Client: My target is a bacterial isoprenyl transferase. The site spans neighbouring beta strands and the helices beside them.

Target sequence: MDGNGRWATRRALPRPAGHRAGARAVRRIVEAAPSLGVSMLTLYALSSDNLQRPAAEVTALLRLFAEYLERECRTLAERGVRLTVIGRRDRLPAPLVAAIERAESSTAGGTALALRLAIDYSARHEIQRAALDGTLASWPDVDLLVRTGGEQRLSDFLLWESAYAELWFTERLWPDVTARDLAAAIADFRRRDRRFGRISA

Starting 85-residue minibinder: DAELERFLDERKAAALEFVRAYSPDLTDAQAERVYNAARRFFRVKAQLPDPPPVTDREFFADLEEAADGYNDLRRGRGLTVAIIQ

Predicted starting complex, target first:
Amino acid sequence: MDGNGRWATRRALPRPAGHRAGARAVRRIVEAAPSLGVSMLTLYALSSDNLQRPAAEVTALLRLFAEYLERECRTLAERGVRLTVIGRRDRLPAPLVAAIERAESSTAGGTALALRLAIDYSARHEIQRAALDGTLASWPDVDLLVRTGGEQRLSDFLLWESAYAELWFTERLWPDVTARDLAAAIADFRRRDRRFGRISA
Amino acid sequence: DAELERFLDERKAAALEFVRAYSPDLTDAQAERVYNAARRFFRVKAQLPDPPPVTDREFFADLEEAADGYNDLRRGRGLTVAIIQ
């Protein structure tokens, strides 16, 4: 969530304000996703590289994740959202791991949307692990990969799963992203599919 | 917002007619689900700091998008989306 910090800095606000605004954007997007035909949504919450940032920022962000999970898990369960967290857990604080496990357990029955949060996630690490565990074949393909905040790169996110993904980029910083932006990305994806889907059918 | 709700209510019949024409294989109940999804989405957008205009063009665009999403889900073609923030 690199855009959250930039969003706050550009407004002369403390970085925690940017992370709270980013959390509100997550809520908006998760709420809109099923209505737009999304069955699985994966969000890059914290890369493994982000853990190398100053300890105070990492600690605050991990606390915000725990607060989000505690605050939102009932609403997610009620809306039929099945939450899972992907990435390494061996380097996360025990309170966060406990919050993750509770949120996964309480939302396990959801059938309206599979929501995945990537925390301490590295695709290169996950590919190596999955090759050793024999689980690589079970990974879902990504149809559409969206990047906000102006960068046009994958940043070690879902590299195996995105092999055939359509890519969509926007300059908008994550706290400013709305359901309209997600709808626009999906509409563009569907226009691409209509142009090429007739060829393969 | 009473004006927004009136706008949406006044267009329900036309919206259902549009959905049935756009997706003729939907039942009346399914068309109503599409309408309700579009209505909810439009209401969410209207509450944004910089909302889209409350016009027929904007609403029927949302309705078409909701129909496409509903058809994808019911036909087993739900999208897998990933976001880098």

Consultant: In the model, binder residues 79 to 84 form a strand that pairs with target strands on both sides, while binder helices 2 and 3 meet the target's helices. All structures and binding effects here are computed, not measured.

Client: Do p.Phe41Leu and p.Glu65Trp together strengthen the binder's hold?

Consultant: In the starting design, our first reference, Phe41 touches target Leu36 and Ala183, and Glu65 forms a salt bridge with target Arg190. No, predicted binding stays roughly where it was. Leu41 has no lasting contact, while Trp65 lies against target Ile186 and Arg190, so a loss and a gain may cancel.

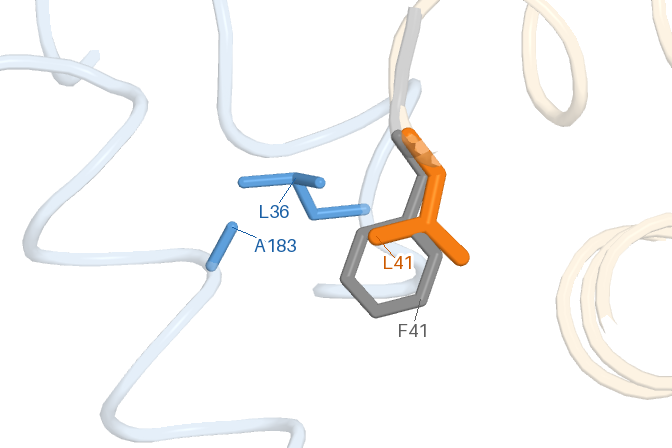
The p.Phe41Leu edit near target Leu36 and Ala183, old binder laid onto the new pose, with the old side chain gray, the new orange and target residues blue. The close-ups each come from a single predicted structure, whose polar contacts are dashed; the text goes by what most predictions agree on, which may be fewer bonds.

Client: Following p.Leu73Arg and p.Gln85Ile, how does the binder compare?

Consultant: Leu73 touches target Ser39; terminal Gln85 touches target Trp174 and hydrogen-bonds to the Tyr44 backbone. Predicted binding is comparable. The binder shifts, with Arg73 against target Asp141 and Ile85 against target Leu43 and Trp174, apparently an even trade.

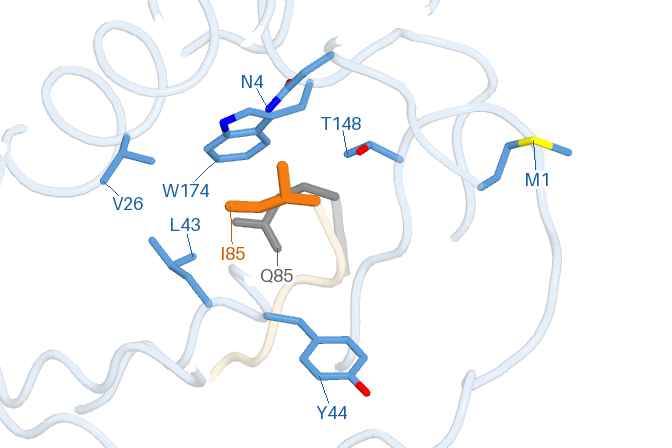
The p.Gln85Ile edit with target Leu43, Tyr44 and Trp174.

Client: Could you check whether p.Val81Phe gives the target a stronger partner?

Consultant: Val81, in the strand, nestles among target Val38, Leu41 and Leu144. No, the prediction is a weaker one. Phe81 keeps the backbone pairing but exchanges target Leu41 for Leu182 and Ile186, suggesting the ring is too large for valine's niche.

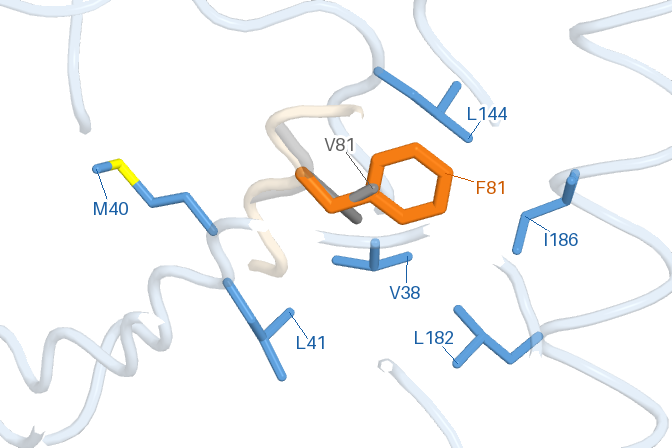
The p.Val81Phe edit with target Val38, Leu41, Leu144, Leu182 and Ile186.

Client: I only have budget for improvements. Does p.Gly78Tyr with p.Leu79Tyr qualify?

Consultant: Loop residue Gly78 grazes the target, and strand residue Leu79 rests on target Asp143, Ile186 and Phe189. It doesn't; predicted binding goes down. Tyr78 lies on target Gly37 and Ser39, and Tyr79 leaves target Ile186 and hydrogen-bonds to Arg190. Losing glycine's flexibility or leucine's fit could be responsible.

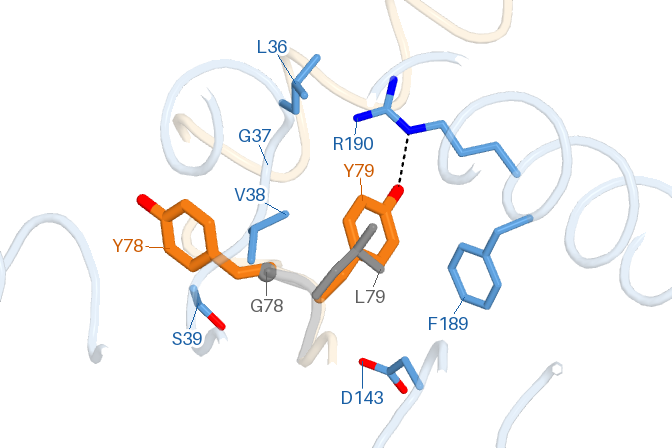
The p.Leu79Tyr and p.Gly78Tyr edits with target Gly37, Ser39, Phe189 and Arg190.

Client: Does p.Ile84Gln tighten the grip?

Consultant: Ile84, in the strand, contacts target Tyr44, Leu145, Arg147, Leu154 and Phe157. No, modelled binding gets weaker. Gln84 hydrogen-bonds to the target's Ser155 backbone but loses both leucines, probably a poor exchange in a largely hydrophobic pocket.

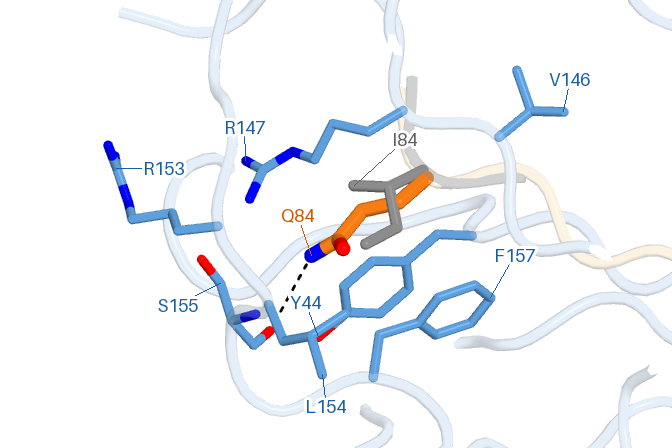
The p.Ile84Gln edit with target Tyr44, Leu154, Ser155 and Phe157.

Client: How does the binder compare after p.Leu48Asp?

Consultant: Leu48 sits in a loop without a consistent target partner. The variant is predicted to bind far better and becomes the reference. Asp48 forms a salt bridge with target Arg28, touches Thr178, and hydrogen-bonds to the backbone of Ala179 and Arg180. Those two begin a target helix, where exposed amide groups likely welcome a carboxylate.

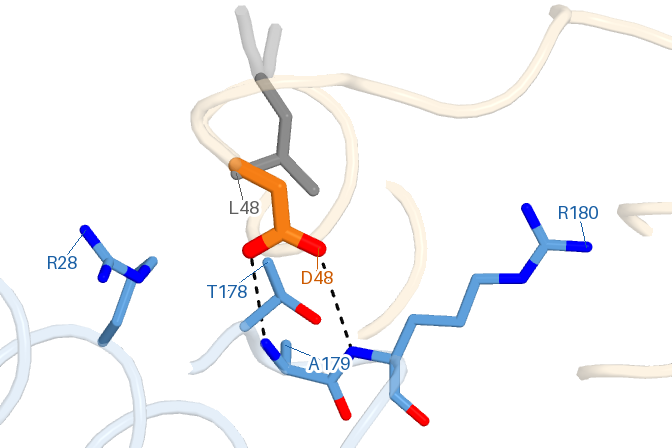
The p.Leu48Asp edit with target Arg28, Thr178, Ala179 and Arg180.

Client: Would p.Ile83Trp make a stronger partner?

Consultant: Ile83, in the strand, touches target Leu41, Leu43, Val146 and Trp174. No, the prediction is an equivalent one. Trp83 leaves those leucines but reaches target Ile29, Thr148, Val177 and Leu182, so this pocket seems to have room. Binder Asp48 also loses its bridge to target Arg28.

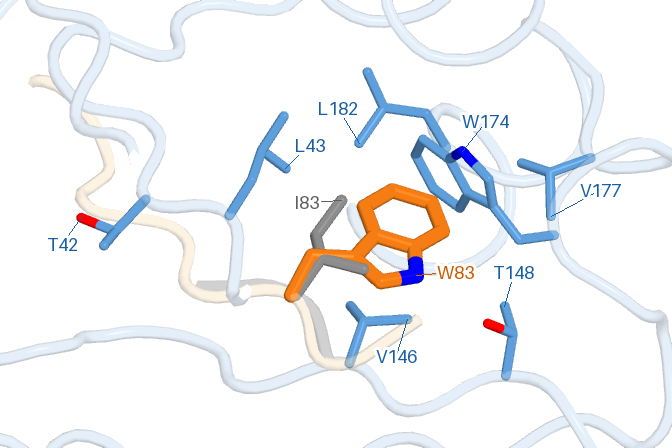
The p.Ile83Trp edit with target Val146, Trp174, Val177 and Leu182.

Client: Does p.Ala66Gly earn a place in my budget?

Consultant: Ala66, in helix 3, only brushes target Ser35. It doesn't; predicted binding falls sharply. Gly66 has no stable contact, the binder shifts, and helix 2 loses contacts with target Ser35 and Ala32. Glycine may destabilize the helix or the packing that positions its neighbour.

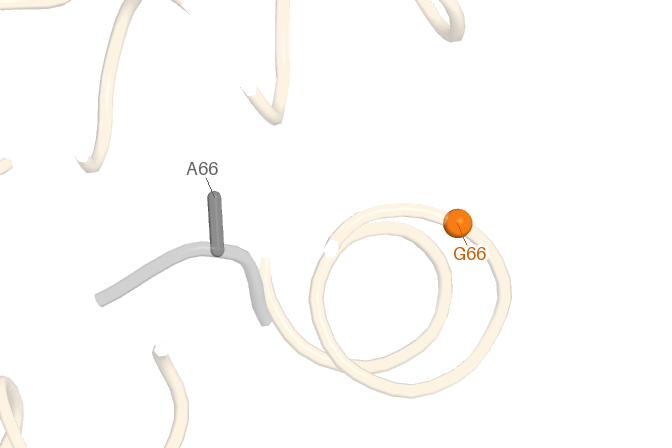
The p.Ala66Gly edit, old binder laid onto the new pose, with no target residue close enough to draw.

Client: Do p.Val44Gln and p.Ile84Trp strengthen the hold?

Consultant: Val44, in helix 2, touches target Arg28 and Glu31, and Ile84 fills the pocket around target Leu145 and Phe157. No, computed binding weakens. Gln44 and Trp84 hydrogen-bond to the target backbone at Arg28 and Leu154, respectively, but contact with target Leu145 goes, as does binder Asp48's salt bridge. Either larger side chain may fit poorly.

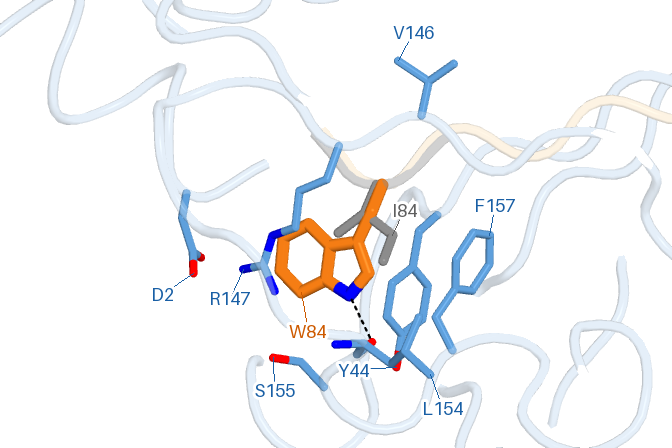
The p.Ile84Trp edit with target Tyr44, Arg147, Leu154 and Phe157.

Client: Following p.Gln85Ile alone, where does the binder stand?

Consultant: Gln85 now hydrogen-bonds to the target backbone at Met1 and Tyr44 and touches Trp174. It is predicted to bind comparably. Ile85 keeps only target Trp174, suggesting those terminal hydrogen bonds add little.

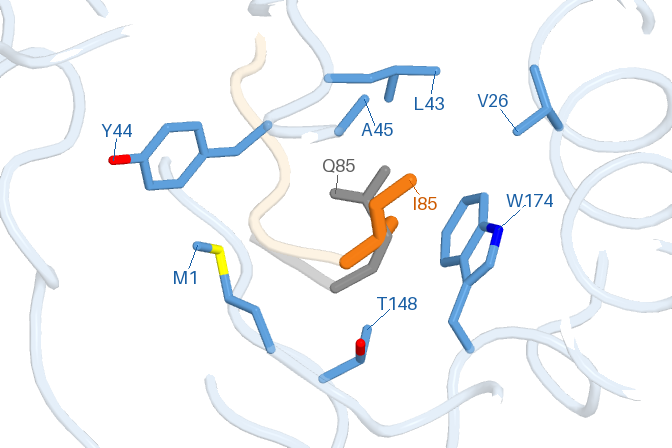
The p.Gln85Ile edit with target Met1, Tyr44 and Trp174.

Client: Could you check whether p.Lys45Tyr makes a stronger partner?

Consultant: Lys45, in helix 2, leans on target Arg180. No, a far weaker one is predicted. Tyr45 still touches that arginine, and binder Asp62 gains a salt bridge to it. The contacts don't explain the drop.

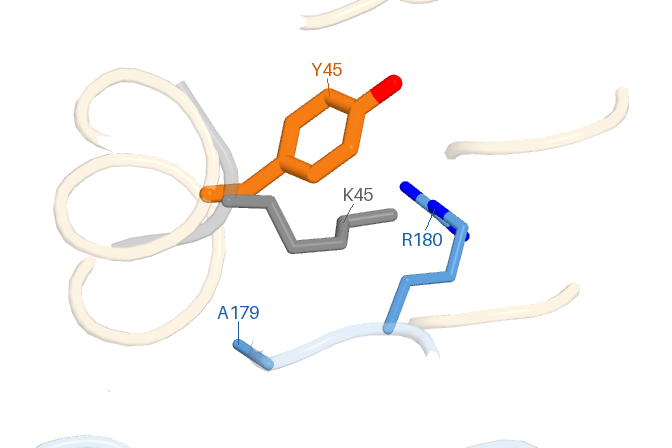
The p.Lys45Tyr edit with target Ala179 and Arg180.

Client: Does p.Ala66Leu qualify as an improvement?

Consultant: Ala66, again, just skims target Ser35. It doesn't; predicted binding is flat. Leu66 settles against that serine, while binder Ala37 loses its packing there. Given the glycine result, supporting the helix seems more important here than contact area.

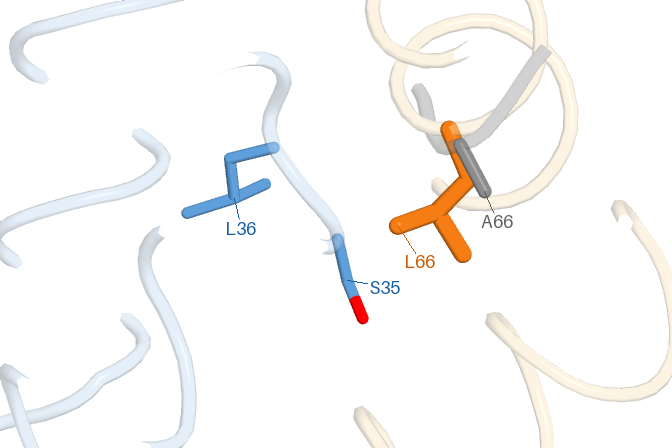
The p.Ala66Leu edit with target Ser35 and Leu36.

Client: Do p.Lys45Ala and p.Glu65Leu strengthen binding?

Consultant: Lys45 touches target Arg180, and Glu65 touches target Leu36 and pairs with Arg190. Yes, predicted binding strengthens, and this variant becomes the reference. Ala45 still meets target Arg180, Leu65 meets target Ala187, and binder Asp62 bridges to target Arg180. Removing a positive charge beside arginine may help, as may the hydrophobic contact, but neither edit is isolated.

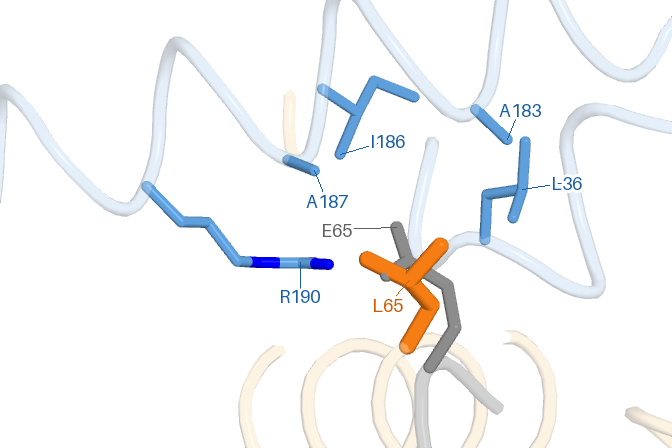
The p.Glu65Leu edit with target Leu36, Ala187 and Arg190.

Client: Following p.Asp62Ile, how does the binder compare?

Consultant: Asp62, in helix 3, holds that salt bridge to target Arg180. The variant is predicted to bind better and becomes the reference. Ile62 hardly reaches target Ala183, but target Arg180 now bridges to binder Asp48, hydrogen-bonds to the binder's Ala45 backbone and touches its Glu58. Removing a competing acid may free the arginine for better partners.

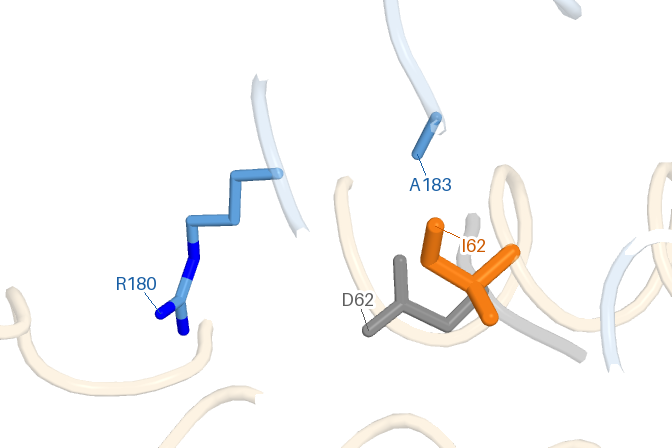
The p.Asp62Ile edit with target Arg180 and Ala183.

Client: Would p.Phe41Gln with p.Leu79Lys give the target a stronger partner?

Consultant: Phe41 now covers target Ala32, Leu36, Ala179, Arg180 and Ala183, while Leu79 contacts target Val38, Asp143, Ile186 and Phe189. No, a much weaker one is predicted. Gln41 retains only target Leu36 and adds a hydrogen bond to Ser35. Lys79 keeps its strand pairing but packs only against target Phe189. Lost hydrophobic packing is the likely cause, though each edit's share is unknown.

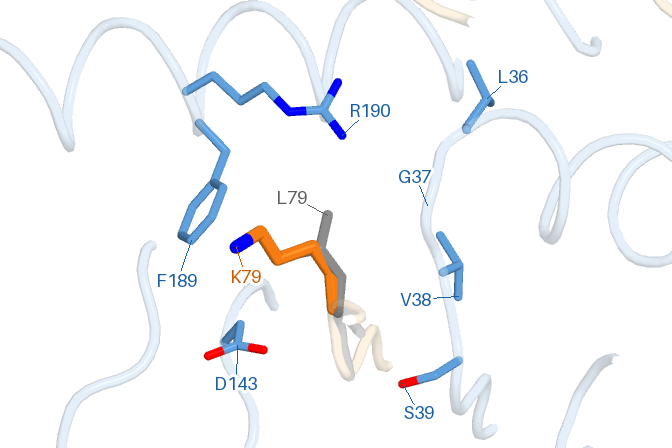
The p.Leu79Lys edit with target Val38, Asp143 and Phe189.

Client: Does p.Thr80Val qualify for my budget?

Consultant: Thr80, in the strand, touches target Met40, Asp141 and Val142 and pairs with the Asp143 and Leu144 backbone. It doesn't; computed binding is flat. Val80 has a similar shape and keeps all those contacts, so the hydroxyl appears dispensable.

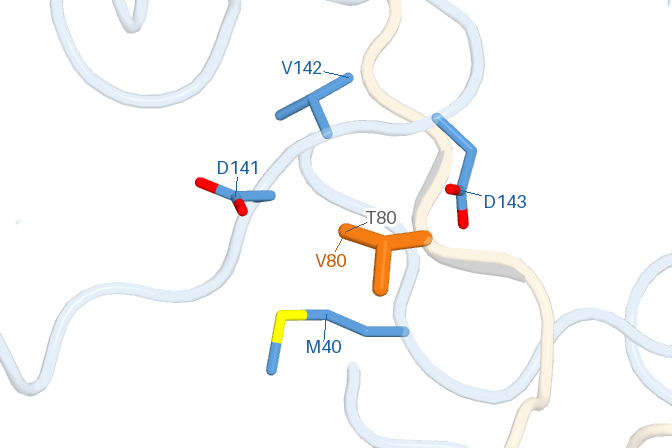
The p.Thr80Val edit with target Met40, Asp141, Val142 and Asp143.

Client: Does p.Asp48Glu strengthen the hold?

Consultant: Asp48 bridges target Arg28 and Arg180 and hydrogen-bonds to the Ala179 backbone. No, predicted binding stays about level. Glu48 keeps the bridge to target Arg180 and hydrogen-bonds to Thr178. Having an acid here seems to matter more than its exact partners.

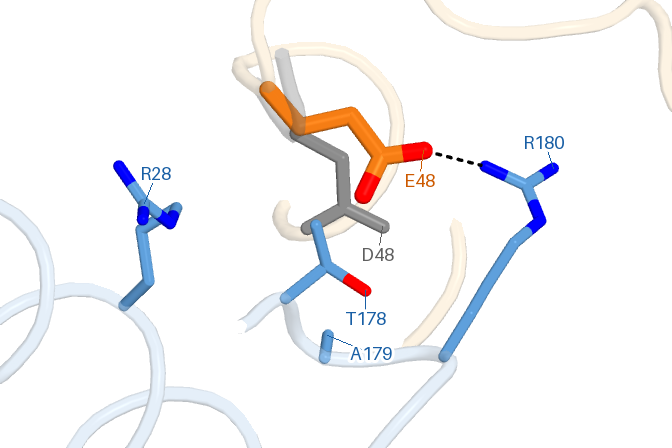
The p.Asp48Glu edit with target Arg28, Thr178, Ala179 and Arg180.

Client: Which design comes out best overall?

Consultant: The one carrying p.Lys45Ala, p.Leu48Asp, p.Asp62Ile and p.Glu65Leu. It is predicted to bind far better than the start, with a confidently modelled interface.

Its sequence: DAELERFLDERKAAALEFVRAYSPDLTDAQAERVYNAARRFFRVAAQDPDPPPVTDREFFAILELAADGYNDLRRGRGLTVAIIQ

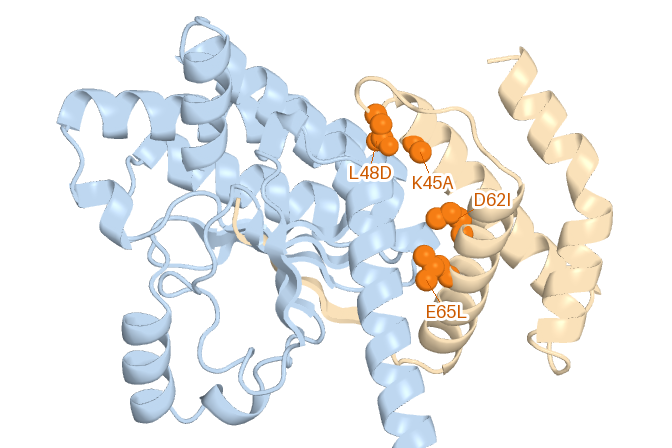
The whole final complex, target pale blue and binder pale orange, with side chains that differ from the start as orange spheres.

Client: So what does this target want from a binder?

Consultant: The predictions favor a binder strand paired along both edges, with hydrophobic side chains sized to their pockets: leucine at 79, valine at 81 and isoleucine at 84. Position 83 takes isoleucine or tryptophan, and 80 and 85 tolerate the hydrophobic swaps tried. Variants with aromatic or polar replacements at 79, 81 or 84 all fare worse, although 79 changes only in pairs.

Beyond the strand, they favor an acid at binder position 48, facing the start of the target helix that bears Arg180, and no competing acid at binder position 62. The binder's Ala45 and Leu65 are favored together, and its Phe41 covers a largely hydrophobic patch, though that evidence also comes from paired edits. Avoid tyrosine at 45, glycine at 66, and polar residues at 41 and 79 together, which bring the largest predicted losses.